Substitutions in an antibody Fv against a TGS domain-containing protein

Target, a TGS domain-containing protein from unclassified Chloroflexota (possibly one domain of it): MFEMIISVQLHTILQRQTPEGLVRAMEVSLSDGCTIADLIAHLGIKLSPDALLIAVNGRVADVHQPLSNGDHINLMPAISGG

Starting Fv: VH: EVQLLESGGRLVQPGGSLTLSCAASGFTLSGYLMSWLRQAPGKGLEWVSGITGPRGTTFYAASVKGRFTISRDNSKNTLYLQMNSLTADDTAVYYCAKADFHDDGGPSLSYWGQGTLVTVSS VL: DIQMTQSPSTLSASVGDRVNITCRASQSIDDFLAWYQQKPGKAPKFLMYKASTLHTGVPSRFSGSGSGTEFTLTISSLQPDDFATYYCQHSSFIPWTFGQGTKVEIK

Backbone model:
Amino acid sequence: MFEMIISVQLHTILQRQTPEGLVRAMEVSLSDGCTIADLIAHLGIKLSPDALLIAVNGRVADVHQPLSNGDHINLMPAISGG
Amino acid sequence: EVQLLESGGRLVQPGGSLTLSCAASGFTLSGYLMSWLRQAPGKGLEWVSGITGPRGTTFYAASVKGRFTISRDNSKNTLYLQMNSLTADDTAVYYCAKADFHDDGGPSLSYWGQGTLVTVSS
Amino acid sequence: DIQMTQSPSTLSASVGDRVNITCRASQSIDDFLAWYQQKPGKAPKFLMYKASTLHTGVPSRFSGSGSGTEFTLTISSLQPDDFATYYCQHSSFIPWTFGQGTKVEIK
């Protein structure tokens, strides 16, 4: 497989405005070897990693985690960090 | 099976300090968002603090930031809450909870411990 | 912060009644809403997520509906085991906040 298909769930301010309304979920195509950081950049999300909760297939992750085809990603904003 | 067991709640004087512990079993603590929540007597639930991810990123409610510190010891599979500068407003049952992230939805607080009572009284 | 408001604060009902509990969010939370049941002296018990998806083992008489800002928990035929306090909670972003609770009392 030359590209991965990633399912992304977007919370609140991360949701995308389109002419049809807010998009809360989308599929994203990324090259093999991409990480969560690459996904965040692809989506144009400006929040720092410390302002995001990230889950991959139900397990919490950070931006360095590699992605696999079929991964389901949750991105949630956080208002404070340690 | 998932189990969470809080301990360390007791009576303390205002201005005092206290550390709560939560022993986890049946899952690897560092793989999940772990939270402390509290419930003052006769009141509702309040989320207090959380710790998540391989780096141990921490989050705090505004009411406790600067006074409370969440931490974990992954080798003991144990969560901690260090509480400083306690006031009567901190009197509550404190719960440890494990959040699950669902593929088709956001997180939920799926497993809770039995709670430990902290009383701050002069 | 998102404010979560439940109504009613207390309701009295008989075994067999249909009970509705309402939860309103101060801004849209899509369907990122969970419900919890709490009995006196016990920890909260997780009932459902995504406004309507029941947790394993929750009786089918419990159901949920809504999205955006308005949500309802329904108990189709109230049983003795169901009187408790119910809380809604948004999971859209940190901090998570809870409704103030709805106490269901048997008449």

The site combined hydrophobic target residues (L53, A55, M76, A78, I79) with polar and charged ones (H11, T12, D50, R59, D62, N74). Initially, the heavy chain covered target L53, A55 and the R59–D62 loop, while the light chain met target H11, T12, R24 and P77–I79. Numbering is sequential along each chain. Nothing was measured: all structures and effects on binding were computed.

1. Heavy-chain G105A with light-chain F32Y improved predicted binding over the starting Fv. In CDR-L1, the phenylalanine had rested against target Q9, H11 and R24. The tyrosine contacted target H11, T12 and M76 and hydrogen-bonded to H11 and the T12 backbone, while the CDR-H3 alanine only grazed H11. Elsewhere, heavy-chain H102 lost a backbone hydrogen bond to target N74, and light-chain I94 gained one to target A78. The added hydroxyl plausibly helped, but neither substitution was tested alone. This mutant became the parent sequence.

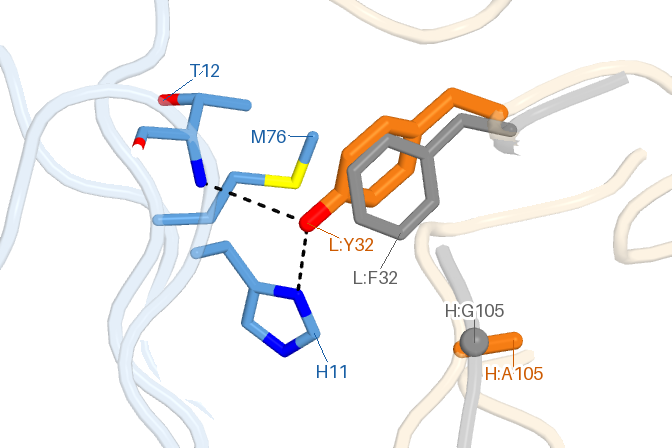
Light-chain F32Y and heavy-chain G105A near target H11, T12 and M76, with the old binder laid onto the new pose (old side chains gray, new ones orange, target residues blue). Here and below, any dashes link polar atoms that lie close in one sampled model; a bond that most other predictions lack is treated as absent in the text.

2. The heavy-chain D104Y mutant was predicted to engage the target about as strongly as the parent sequence did. The CDR-H3 aspartate had skimmed target Q9, H11 and N74, and the tyrosine settled against Q9. This extra contact apparently added little, and the substitution was not kept.

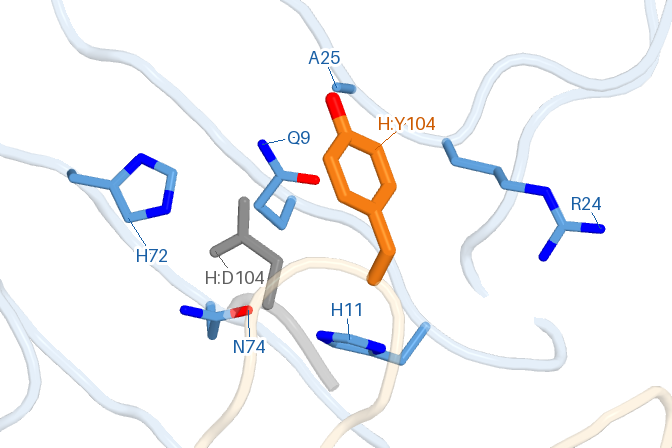
Heavy-chain D104Y near target Q9, H11 and N74.

3. Computed binding strength for heavy-chain F101K was far lower than for the parent sequence. The CDR-H3 phenylalanine had lain across target L53, A55, N74 and M76, whereas the mutant could not be placed reliably on the target. A flexible, charged side chain probably suited this largely hydrophobic patch poorly.

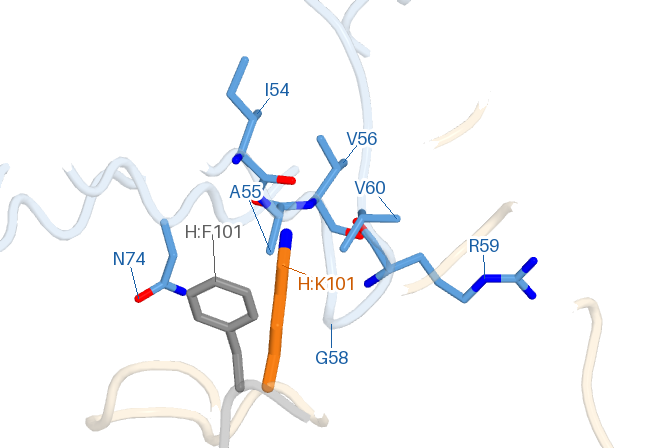
Heavy-chain F101K, laid onto the earlier design's pose, near target A55, G58, V60 and N74.

4. When heavy-chain R55H was introduced into the parent sequence, predicted binding held steady. In CDR-H2, a salt bridge with target D62 gave way to histidine packing against the same residue, suggesting that this charge pair was dispensable. The arginine was retained.

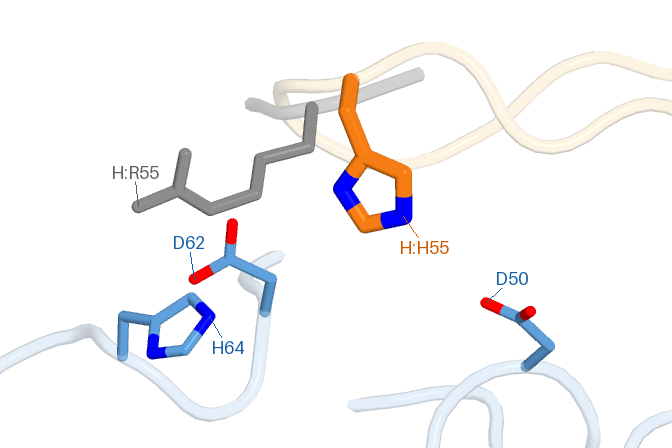
Heavy-chain R55H near target D50, D62 and H64.

5. Modelled binding was reduced after heavy-chain P54N. The CDR-H2 proline had fitted against target A61 and D62, but the asparagine scarcely reached D62. Heavy-chain Y32 and L33 also lost their packing against target R59 and L53, respectively. The rigid proline ring may have provided both a contact surface and a loop shape that kept its neighbours seated.

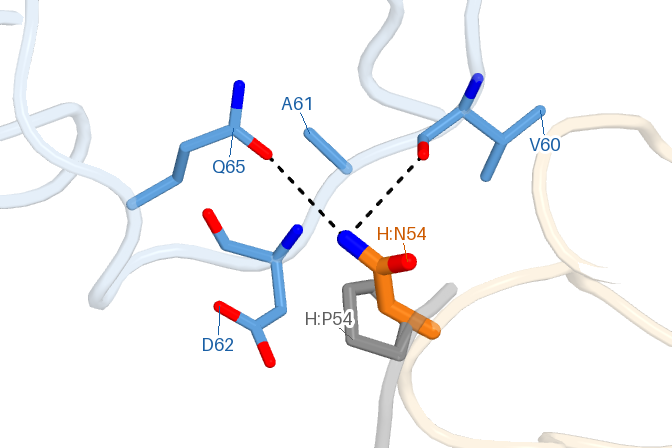
Heavy-chain P54N near target V60, A61 and D62.

6. The mutant with heavy-chain T28R and L33P was predicted to engage the target far less strongly than the parent sequence did. In CDR-H1, position 28 stayed at the fringe of target R59, while position 33 traded contact with target L53 for V60. Heavy-chain T52 picked up target L53, but light-chain I94 lost its backbone hydrogen bond with target A78. Proline, which restricts the backbone, may have distorted the loop, although its effect was not isolated.

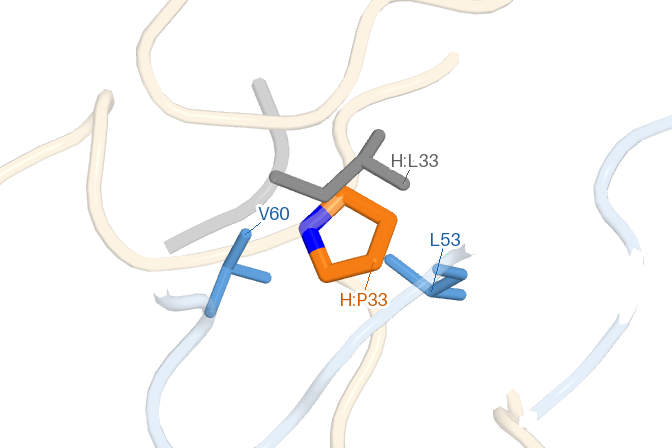
Heavy-chain L33P near target L53 and V60.

7. Computed binding strength for heavy-chain G31D with light-chain I94V was about level with the parent sequence. The CDR-H1 aspartate added packing and a salt bridge with target R59, while heavy-chain Y32 lost its contact with that arginine. In CDR-L3, the shorter valine gave up packing against target A78. Both positions kept their backbone hydrogen bonds, to target V60 and A78. Gains and losses may have cancelled, and neither substitution was kept.

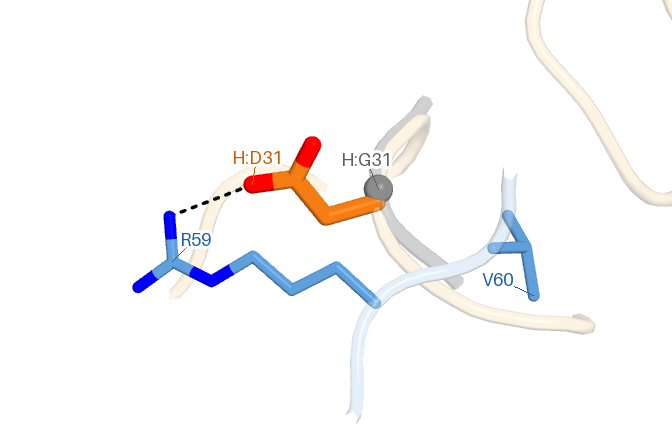
Heavy-chain G31D near target R59 and V60.

8. When heavy-chain G106S was introduced, predicted binding declined. The CDR-H3 glycine had only brushed target H11 and M76, and the serine packed against M76, so the contacts did not explain the decline. The loop may have needed a backbone conformation more accessible to glycine.

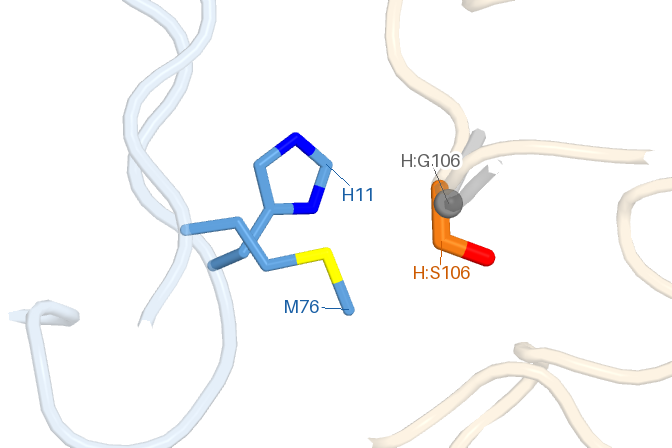
Heavy-chain G106S near target H11 and M76.

9. Modelled binding improved after light-chain S92I. The CDR-L3 serine had made only glancing contact with target T12 and M76, whereas the isoleucine sat against T12. Its larger nonpolar surface presumably outweighed the loss of the hydrogen bond from light-chain Y32 to the target T12 backbone. This mutant became the parent sequence.

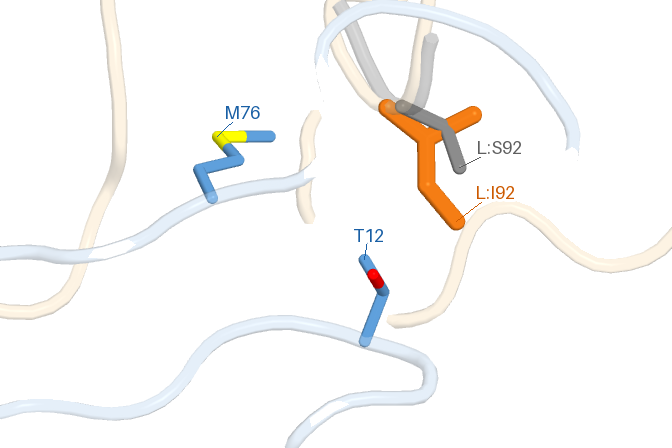
Light-chain S92I near target T12 and M76.

10. The mutant with heavy-chain P54S and light-chain Y32F was predicted to engage the target far less strongly than the parent sequence did. No dependable structure of the complex emerged. The substitutions removed the proline that had met target A61 and D62, and the hydroxyl of the tyrosine that had hydrogen-bonded to target H11. Either loss could have mattered, in line with mutants 5 and 1.

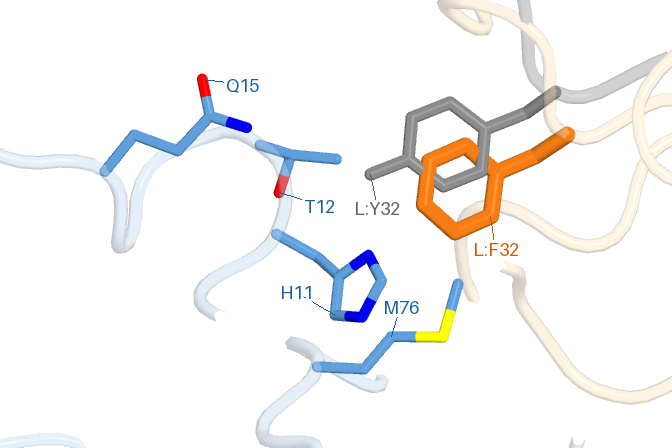
Light-chain Y32F near target H11, T12 and M76.

11. Computed binding strength for heavy-chain D104H with light-chain Y32E was far lower than for the parent sequence. The binding mode was too uncertain to assign new contacts. Heavy-chain position 104 had made little contact and had tolerated tyrosine, so the likelier cause was the glutamate, which put a charge in place of the ring covering target H11, T12 and M76. The two effects were not separated.

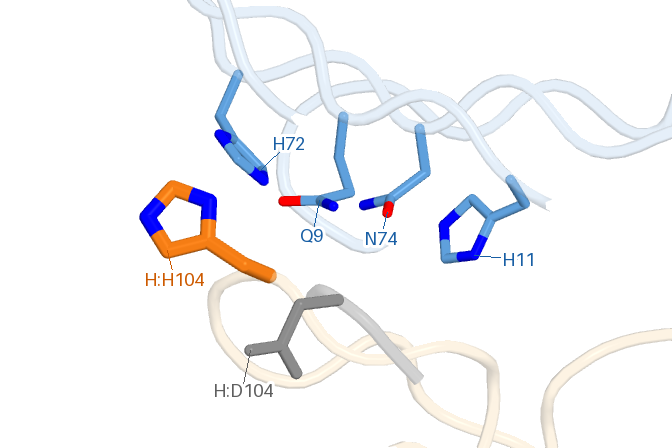
Heavy-chain D104H near target Q9, H11 and N74.

12. When heavy-chain R55Y and light-chain F93M were introduced, predicted binding declined. The arginine's salt bridges with target D50 and D62 were replaced by packing against target D62 and H64 and a hydrogen bond to H64. In CDR-L3, the methionine kept the phenylalanine's contact with target S80 but lost I79. Heavy-chain F101 gained contact with target H11. The cost could have come from lost charge pairing, lost hydrophobic contact or both.

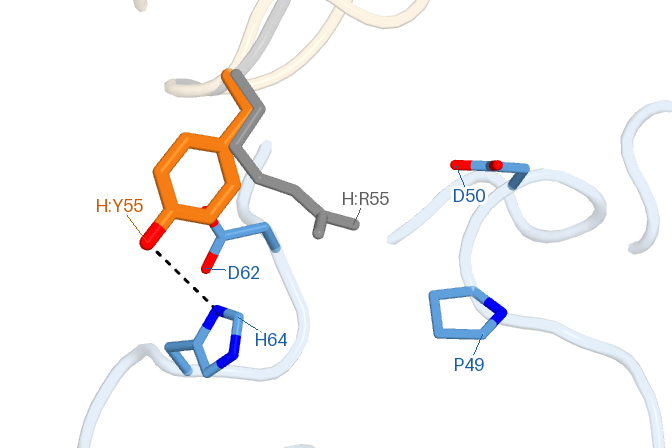
Heavy-chain R55Y near target D50, D62 and H64.

13. Modelled binding was greatly reduced after heavy-chain F101Y. Where phenylalanine had spanned target L53, A55, N74 and M76, tyrosine retained only A55. Heavy-chain D103 lost its hydrogen bond to target N74, although light-chain D30 gained a salt bridge with target R24. Together with the lysine mutant, this suggested a snug nonpolar site with little tolerance even for a hydroxyl.

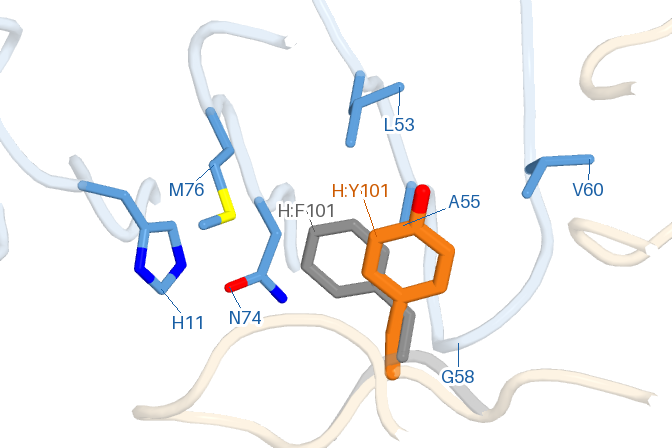
Heavy-chain F101Y near target L53, A55, N74 and M76.

14. The heavy-chain S30D mutant was predicted to engage the target about as strongly as the parent sequence did. The CDR-H1 serine had grazed target V60, and the aspartate only skirted target R59 and V60, forming no salt bridge. The position seemed too peripheral for the charge to help, and serine was retained.

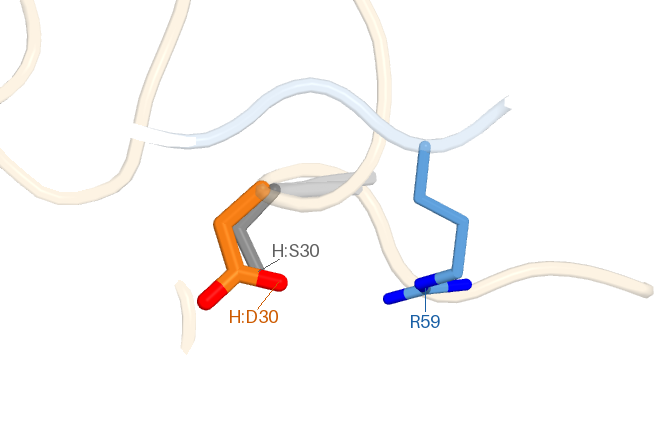
Heavy-chain S30D near target R59.

15. Computed binding strength for heavy-chain T28W with light-chain Y32N was far lower than for the parent sequence. The threonine had brushed target R59, and the tryptophan found no consistent partner. The small asparagine hardly reached target H11 and T12, giving up the tyrosine's packing and hydrogen bond. Heavy-chain D103 also lost its bond to target N74. Removal of the ring was the more plausible cause, though the tryptophan could have contributed.

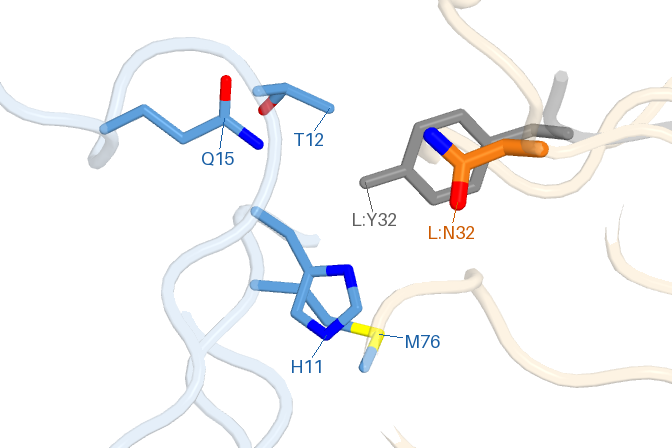
Light-chain Y32N near target H11, T12 and M76.

16. When heavy-chain G31A was introduced, predicted binding held steady. The alanine preserved the backbone hydrogen bond with target V60 and added packing against target R59. As with aspartate at this position, extra side-chain contact brought no evident gain, and glycine was retained.

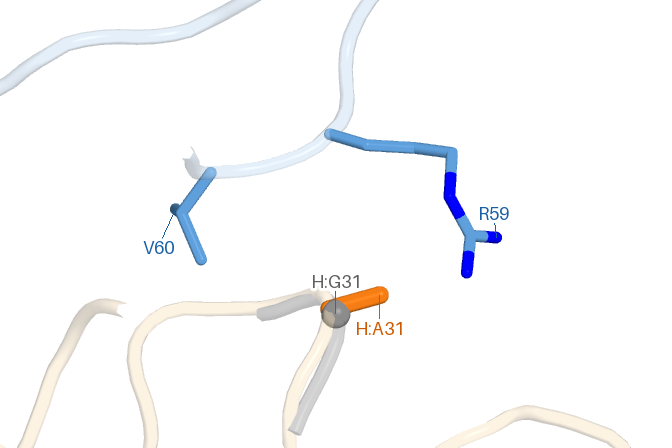
Heavy-chain G31A near target R59 and V60.

The best design was mutant 9, carrying heavy-chain G105A and light-chain F32Y and S92I. It was predicted to bind far better than the starting Fv, with moderate confidence in the modelled interface.

Final Fv: VH: EVQLLESGGRLVQPGGSLTLSCAASGFTLSGYLMSWLRQAPGKGLEWVSGITGPRGTTFYAASVKGRFTISRDNSKNTLYLQMNSLTADDTAVYYCAKADFHDDAGPSLSYWGQGTLVTVSS VL: DIQMTQSPSTLSASVGDRVNITCRASQSIDDYLAWYQQKPGKAPKFLMYKASTLHTGVPSRFSGSGSGTEFTLTISSLQPDDFATYYCQHSIFIPWTFGQGTKVEIK

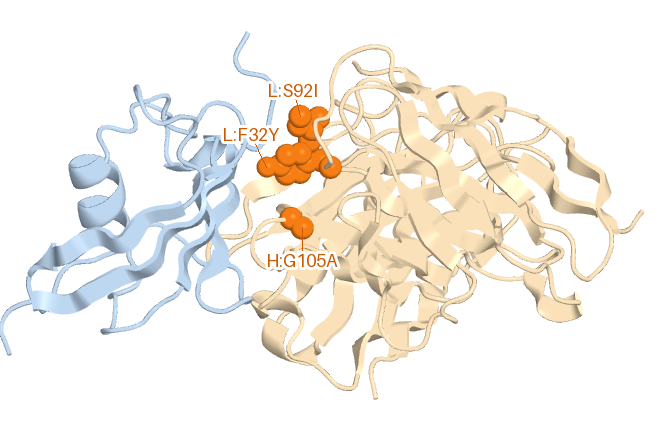
The whole final complex, with the target pale blue, the binder pale orange and side chains that differ from the start as orange spheres.

Overall, the predictions favored a nonpolar core, with heavy-chain F101 on target L53, A55 and M76, flanked by heavy-chain L33, F59 and P107. At target H11 and T12, they favored a hydrogen-bonding aromatic ring, light-chain Y32, beside a branched hydrophobe, light-chain I92. They also preferred proline at heavy-chain 54 and glycine at heavy-chain 106. Backbone hydrogen bonds from heavy-chain G31 and light-chain I94 tolerated the side-chain changes tried there, and added contacts with target Q9 or R59 offered no clear benefit. The clearest thing to avoid was a charge or hydroxyl at heavy-chain 101. Proline at heavy-chain 33, replacement of light-chain Y32, and the joint loss of heavy-chain R55 and light-chain F93 also looked unfavorable, though only on the evidence of paired substitutions.